Reading the interface of a minibinder against SlyX

The binder covers a long stripe of helical surface on Protein SlyX from Desulfovibrionaceae. Leucine, isoleucine and valine side chains run along this stripe, with glutamines around its middle and charged residues on its flanks. The binder, a 79-residue miniprotein, lays two helices joined by a loop against it.

Target sequence: MDDRIERLESLVALQDRTMEKLSDQIFDQQKQIEDLRRLVERLAKKVRALDEEIESSGPADVPPPHYNG

Starting design: SKKIEEKLYELLDKHQARYNEIADEARAKQAKIMEEGVKEGKDEKEVEEALEAIVTELQKKFSENMQEFLKKALEVLAQ

Predicted complex (target, then binder):
């Protein structure tokens, strides 16, 4: 008779532990996606800057820039 | 470069959408397992194993979603 109540209490404890694990994984993944978004923003800025240097140095008269590194 | 940036943001949006689907599926599966475990009087060990499988599957699907994003992003950058 009391087995049913004890079993329900055990199931609730299992649910609580599983919900915590799921929440942690979901939270960590969202942080990784946000980090990826910031990385893409930095890459986009570098690509735009490179495109501007190529366009400003390409036509007419200027030799290629020298490189120090 | 504007095409590359636009494609990368589209890939991020798809990655986010898939992440949301994976999270929603895991939560729905957990709720269904708990409901059936209570209704059918399933053994606690059986319910525990089913719940742990959901966590493992979630981790695998998140990893696959990330790998797909990275593969497609590299293809865009190689253009």
């Amino acid at each position: 008779m009391d087995d049913r109540i004890e079993r329900l209490e055990s199931l609730v404890a299992l649910q609580d532990r599983t919900m915590e694990k799921l929440s942690d994984q979901i939270f960590d993944q969202q942080k990784q996606i946000e980090d990826l978004r910031r990385l893409v923003e930095r890459l986009a800025k570098k690509v735009r800057a490179l495109d501007e240097e190529i366009e400003s140095s390409g036509p007419a008269d200027v030799p290629p820039p020298h490189y120090n590194g | 470069s504007k095409k590359i940036e636009e494609k990368l943001y589209e890939l991020l949006d798809k990655h986010q959408a898939r992440y949301n689907e994976i999270a929603d599926e895991a939560r729905a599966k957990q709720a269904k397992i708990m409901e059936e475990g209570v209704k059918e009087g399933k053994d606690e060990k059986e319910v525990e194993e089913a719940l742990e499988a959901i966590v493992t599957e979630l981790q695998k699907k998140f990893s696959e979603n990330m790998q797909e994003f990275l593969k497609k992003a590299l293809e865009v950058l190689a253009q």

All structures and outcomes here are computed, not measured, with each effect inferred by comparing predicted interfaces. Every step mutates the reference, meaning the best design so far, and its mutations are carried forward only if the variant becomes the new reference.

1. If p.Leu51His is made in the starting design, binding to the target is predicted to be comparable. On the binder's second helix, Leu51 rests against target Leu14 and Thr18, whereas histidine keeps only Thr18. Binder Val55 and Leu58 also lose packing, but new polar contacts may compensate, including a salt bridge from binder Glu44 to target Arg17.

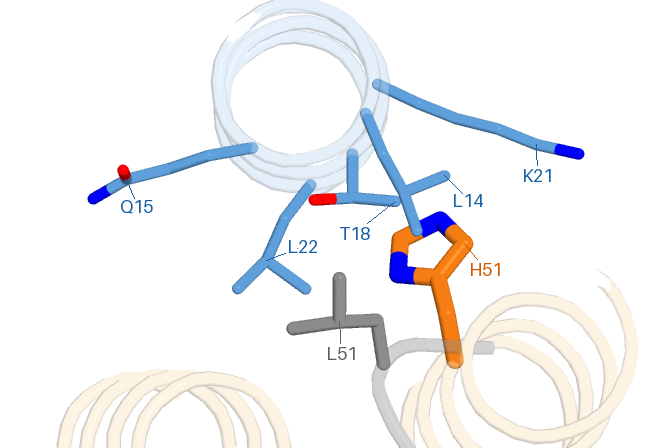
The p.Leu51His site, with the old side chain in gray, the new one in orange, and target Leu14, Gln15, Thr18, Lys21 and Leu22 in blue. Dashes in these pictures mark polar contacts in a single prediction; the text counts only contacts that most of the models share.

2. The variant p.Met34Leu gives a predicted loss of affinity. Met34, on the binder's first helix, reaches target Leu11 and Gln15, while leucine meets only Gln15. The binder's loop also loses the backbone hydrogen bond from Lys42 to target Arg7. Branched leucine may sit awkwardly where flexible methionine fits, though the contacts single out no cause.

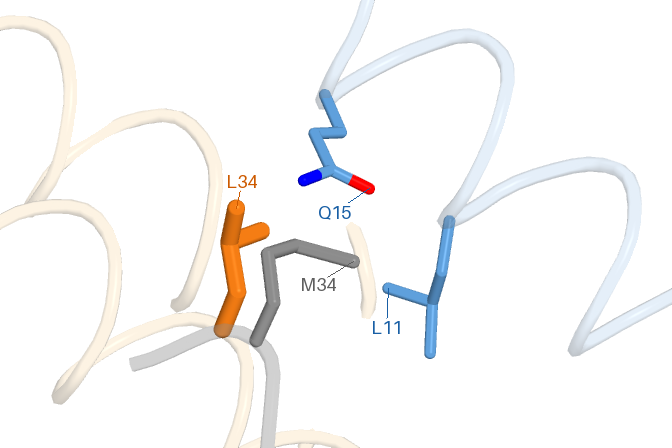
The p.Met34Leu site beside target Leu11 and Gln15.

3. If p.Ala23Thr and p.Phe69Gln are introduced together, the predicted verdict for binding is impairment. On the binder's first helix, Ala23 sits against target Ile26, which threonine only grazes. On the second, Phe69 covers target Leu36, while glutamine shifts to Ile33. Both mutations bring polar groups to a nonpolar surface, and either could be responsible.

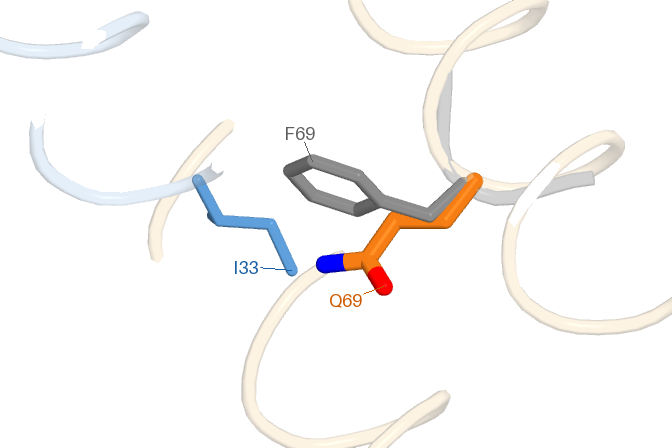
The p.Phe69Gln site near target Ile33, with the old binder laid onto the new pose.

4. For this binder, p.Glu52Ala is expected to be roughly binding-neutral. Glu52, on the second helix, forms a salt bridge with target Lys21, and alanine makes no lasting contact. The bridge appears dispensable, as is common for charge pairs that must compete with water.

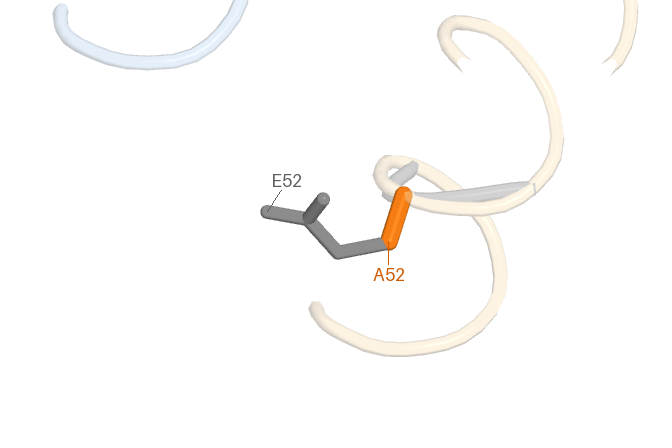
The p.Glu52Ala site, with the old binder laid onto the new pose and no target residue close enough to draw.

5. Against the reference, p.Phe62Met is predicted to leave a much poorer binder. From the second helix, the Phe62 ring spans target Gln25, Ile26 and Gln29. Methionine retains only Gln29, and the salt bridge from binder Asp13 to target Arg37 also disappears. Hydrophobicity alone seems insufficient here, so the ring's breadth and rigidity probably matter.

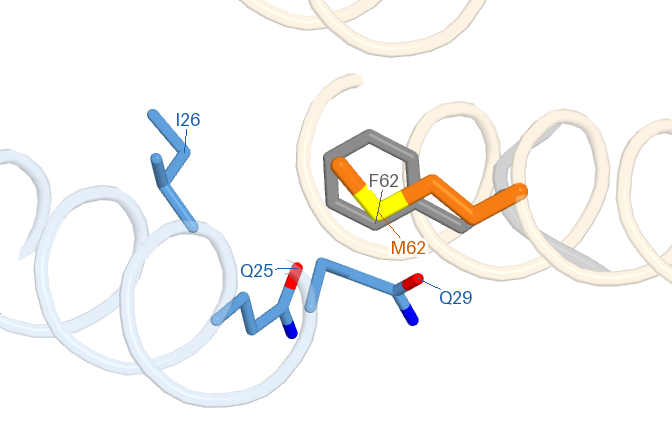
The p.Phe62Met site with target Gln25, Ile26 and Gln29.

6. Relative to the reference, p.Glu44Lys is modelled as about neutral for binding. Near the start of the binder's second helix, Glu44 hydrogen-bonds to target Ser10, whereas lysine lies along Ser10 and Leu14. Tolerance of a charge reversal suggests that neither the negative charge nor that hydrogen bond is essential.

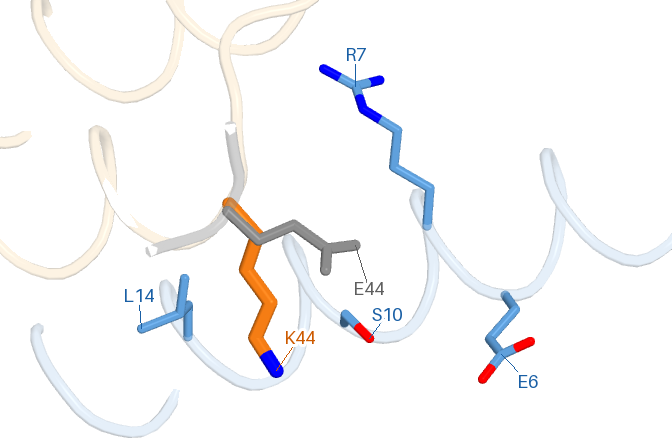
The p.Glu44Lys site with target Glu6, Arg7, Ser10 and Leu14.

7. If p.Ala26His is made, binding is predicted to be far poorer. Ala26, on the binder's first helix, only brushes target Leu22, and the histidine variant cannot be placed on the target with confidence. There may be no room for a ring, although no reliable new contacts are available to confirm this.

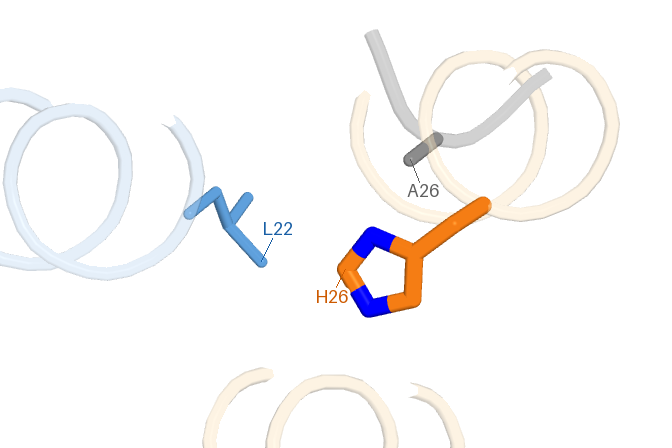
The p.Ala26His site near target Leu22.

8. The variant carrying p.His15Asp and p.Ile54Val shows a predicted affinity loss. His15, on the binder's first helix, leans on target Ile33, which aspartate hardly reaches. On the second helix, both isoleucine and valine at position 54 merely skim target Leu22. A short, charged side chain plausibly suits Ile33 less than a ring does, but the paired mutations cannot be separated.

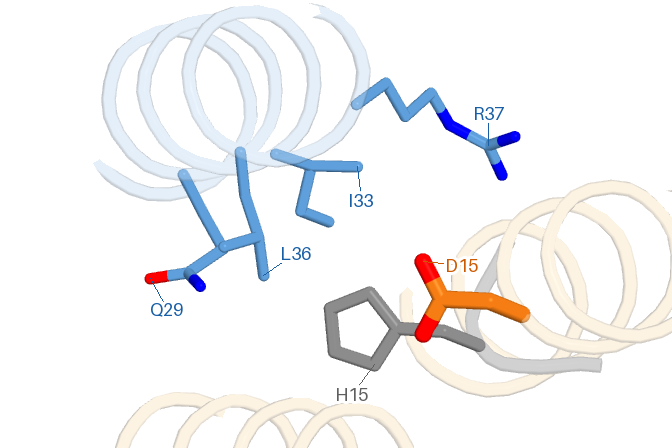
The p.His15Asp site with target Gln29, Ile33, Leu36 and Arg37.

9. If p.Glu5Asp is introduced, the computed verdict is impaired binding. Early in the binder's first helix, Glu5 touches target Ala44 and forms a salt bridge with Arg48. Aspartate keeps the former contact but loses the bridge, and binder Phe62 slips off target Gln25. Since the charge is unchanged, the shorter reach is the likely problem.

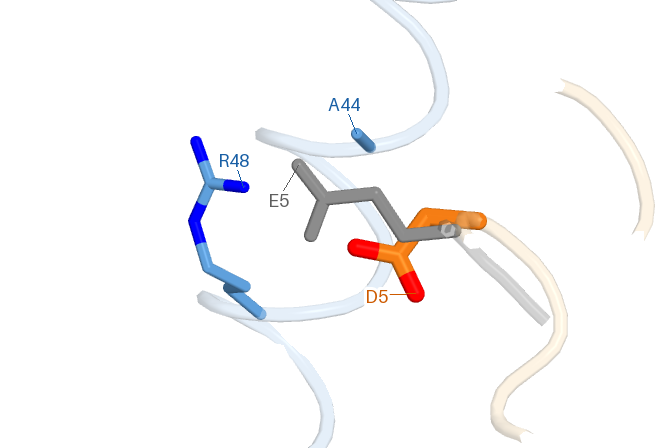
The p.Glu5Asp site with target Ala44 and Arg48.

10. Together, p.Met34Phe and p.Glu44Val are predicted to be beneficial for binding the target. Phenylalanine keeps methionine's contacts with target Leu11 and Gln15 and adds Val12. Valine exchanges the hydrogen bond to target Ser10 for packing against Arg7, Ser10 and Leu11. Fuller nonpolar coverage on either side of the binder's loop may explain the gain, though neither mutation can be credited alone. Both are carried forward in the new reference.

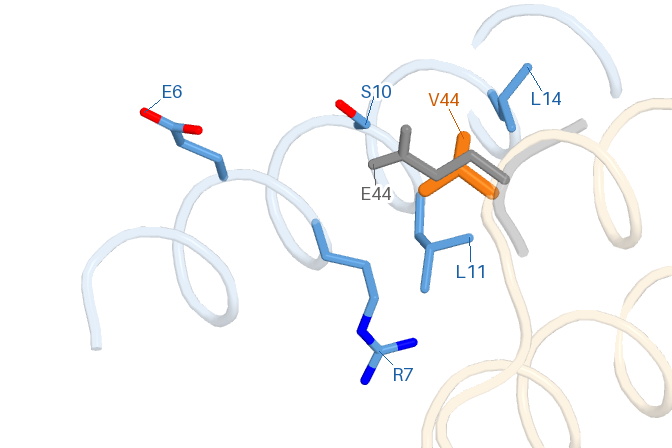
The p.Glu44Val site with target Glu6, Arg7, Ser10, Leu11 and Leu14.

11. For this binder, combining p.Val44Leu and p.Val55Ile is expected to hinder binding severely. Both enlarge side chains on the second helix. Leucine meets the same target residues as Val44, while isoleucine extends position 55 from target Lys21 to Thr18 and Leu22 as well. Farther off, binder Gln16 loses its hydrogen bond to target Gln30. Extra bulk might shift the helices, but the local contacts do not explain so large a drop.

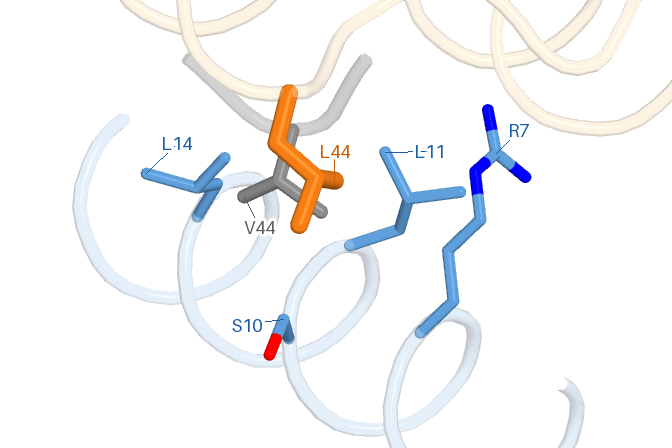
The p.Val44Leu site with target Arg7, Ser10, Leu11 and Leu14.

12. Against the reference, p.Leu12Phe with p.His15Ala is predicted to yield a poorer binder. On the first helix, phenylalanine keeps leucine's contacts with target Leu36, Arg37 and Val40 and picks up Ile33, which position 15 gives up as alanine. Nearby packing rearranges, and binder Asp13 loses its salt bridge to target Arg37. Moving bulk between neighbouring turns apparently fails to preserve the fit, though either mutation could be the cause.

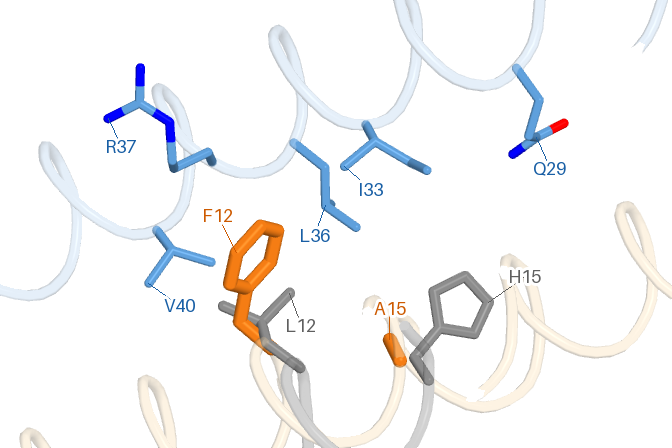
The p.Leu12Phe and p.His15Ala sites with target Gln29, Ile33, Leu36, Arg37 and Val40.

13. If p.Ala23Ser is made, binding is expected to be much poorer. Binder Ala23 nestles against target Ile26, and the serine variant has no dependable modelled placement. A hydroxyl is costly to bury without a hydrogen-bond partner, which may be the trouble here and would also fit the threonine of step 3.

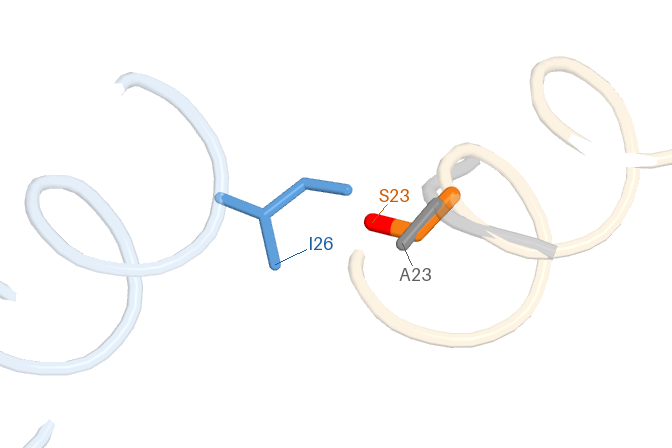
The p.Ala23Ser site near target Ile26, with the variant laid onto the earlier design's pose.

14. The variant p.Gln30Met brings a large predicted loss of affinity. At this position on the binder's first helix, both side chains lie against target Thr18 and Leu22. The differences appear elsewhere: binder Phe34 moves from target Leu11 and Val12 to Leu14 and Thr18, and binder Phe62 leaves target Ile26. Glutamine may therefore help keep the surrounding interface aligned.

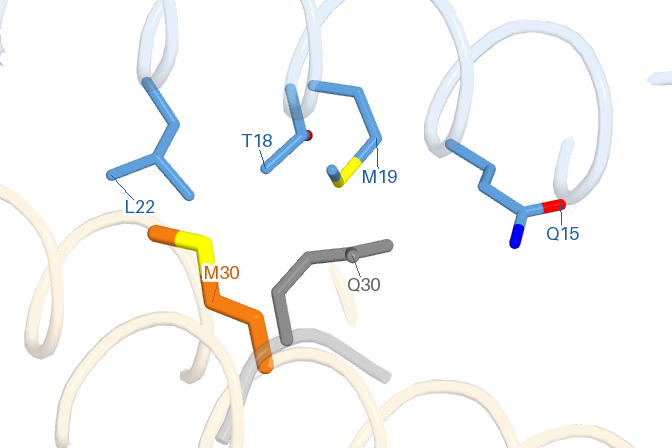
The p.Gln30Met site with target Gln15, Thr18, Met19 and Leu22.

15. If p.Leu12Thr is introduced, the predicted verdict for binding is severe impairment. Binder Leu12 fits among target Leu36, Arg37 and Val40, whereas threonine leaves the arrangement of the complex uncertain. Threonine is shorter, more polar and less favorable in a helix, so it probably cannot fill this largely nonpolar patch.

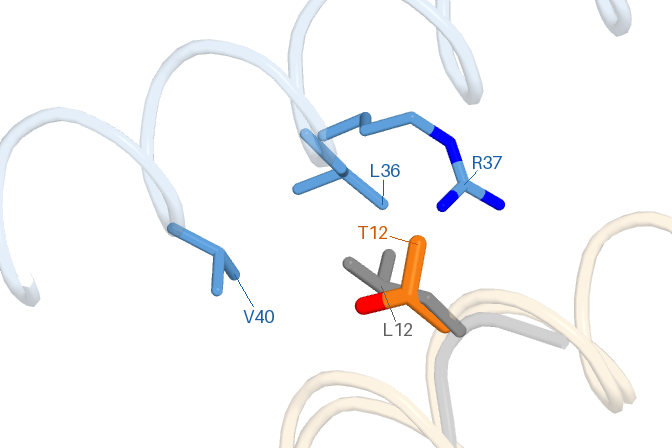
The p.Leu12Thr site with target Leu36, Arg37 and Val40, the variant laid onto the earlier design's pose.

16. The pair p.Gln16Arg and p.Lys42Glu is modelled as strongly detrimental to binding. On the first helix, arginine trades glutamine's hydrogen bond to target Gln30 for contact with Ile33. In the loop, position 42 keeps its backbone hydrogen bond to target Arg7. Binder Asp13 loses its bridge to target Arg37, and binder Leu12 parts from target Val40. A new positive charge near Arg37 could be disruptive, but the loop mutation may also contribute.

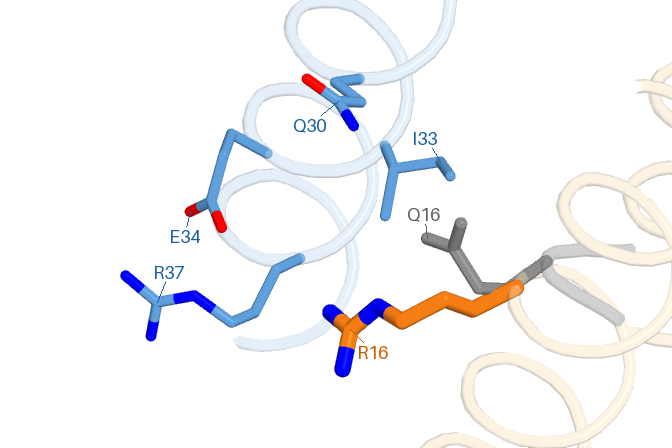
The p.Gln16Arg site with target Gln30, Ile33, Glu34 and Arg37.

17. For this binder, p.Val55Asn is predicted to hinder binding. Val55, on the second helix, rests on target Lys21, while asparagine instead hydrogen-bonds to target Gln25. Packing shifts elsewhere, with binder Phe34 exchanging target Leu11 for Leu14. The new hydrogen bond seemingly does not repay the disturbance.

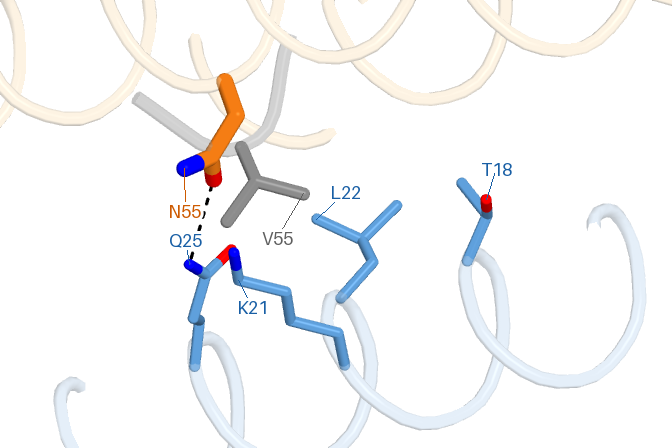
The p.Val55Asn site with target Thr18, Lys21, Leu22 and Gln25.

18. Against the reference, p.Tyr19His is predicted to make a better binder. Tyr19, on the first helix, lies among target Ile26, Gln29, Gln30 and Ile33 and hydrogen-bonds to the Ile26 backbone. Histidine keeps that packing but bonds to target Gln30 instead. The smaller polar ring may better suit this mixture of isoleucines and glutamines. The mutation joins those of step 10 in the new reference.

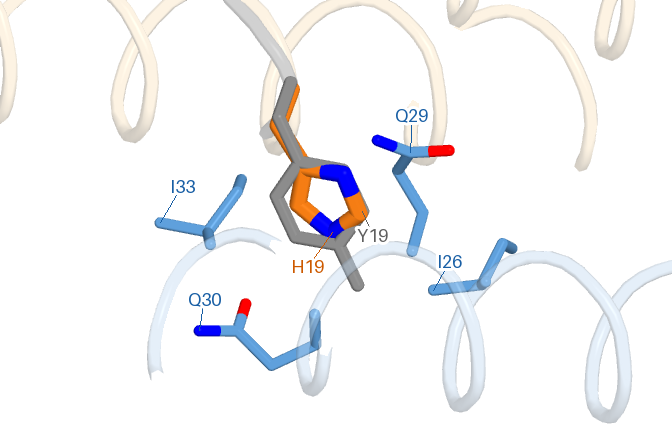
The p.Tyr19His site with target Ile26, Gln29, Gln30 and Ile33.

19. Relative to the reference, p.Phe34Ala is computed to be about neutral for binding. Alanine keeps target Gln15 but gives up Leu11 and Val12, while binder Ile54 gains contact with target Leu22. The ring thus seems dispensable in this background, hinting that binder Val44 mattered in step 10, although that mutation is never tested alone. The reference keeps Phe34.

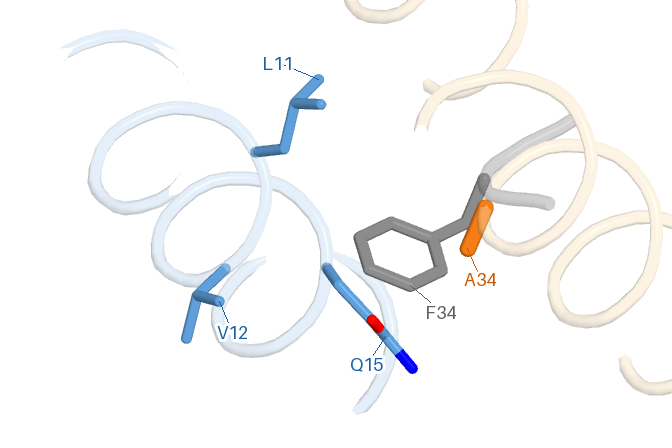
The p.Phe34Ala site with target Leu11, Val12 and Gln15.

The best design overall is the reference from step 18, carrying p.Tyr19His, p.Met34Phe and p.Glu44Val. It is predicted to bind far better than the starting design, and its interface is modelled with confidence.

Final design: SKKIEEKLYELLDKHQARHNEIADEARAKQAKIFEEGVKEGKDVKEVEEALEAIVTELQKKFSENMQEFLKKALEVLAQ

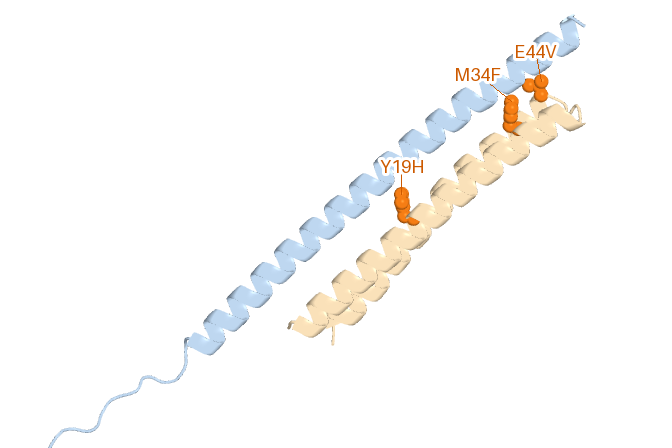
The whole final complex, with the target in pale blue, the binder in pale orange and the side chains that differ from the start as orange spheres.

The predictions favor a binder that follows the target's nonpolar stripe with closely fitted side chains. The central positions are binder Leu12 against target Leu36 and Val40, a small nonpolar Ala23 against target Ile26, and an aromatic Phe62 across target Ile26 and Gln29. Among polar binder residues, they favor histidine at 19 bonding to target Gln30, glutamine at 30, and a glutamate at 5 long enough to reach target Arg48. Valine at 44, histidine at 15 and glutamine at 16 are also favored, though only on the evidence of paired mutations.

Binder positions 51 and 52 tolerate the changes tried, and position 34 accepts phenylalanine or alanine alongside Val44, although leucine fares worse than methionine in the starting design. The predictions argue against hydroxyl-bearing residues at 12 and 23, a bulky residue at 26, methionine at 30 or 62, asparagine at 55, and enlarging 44 and 55 together. Along this extended surface, they favor preserving the fit of the whole interface over adding a local contact.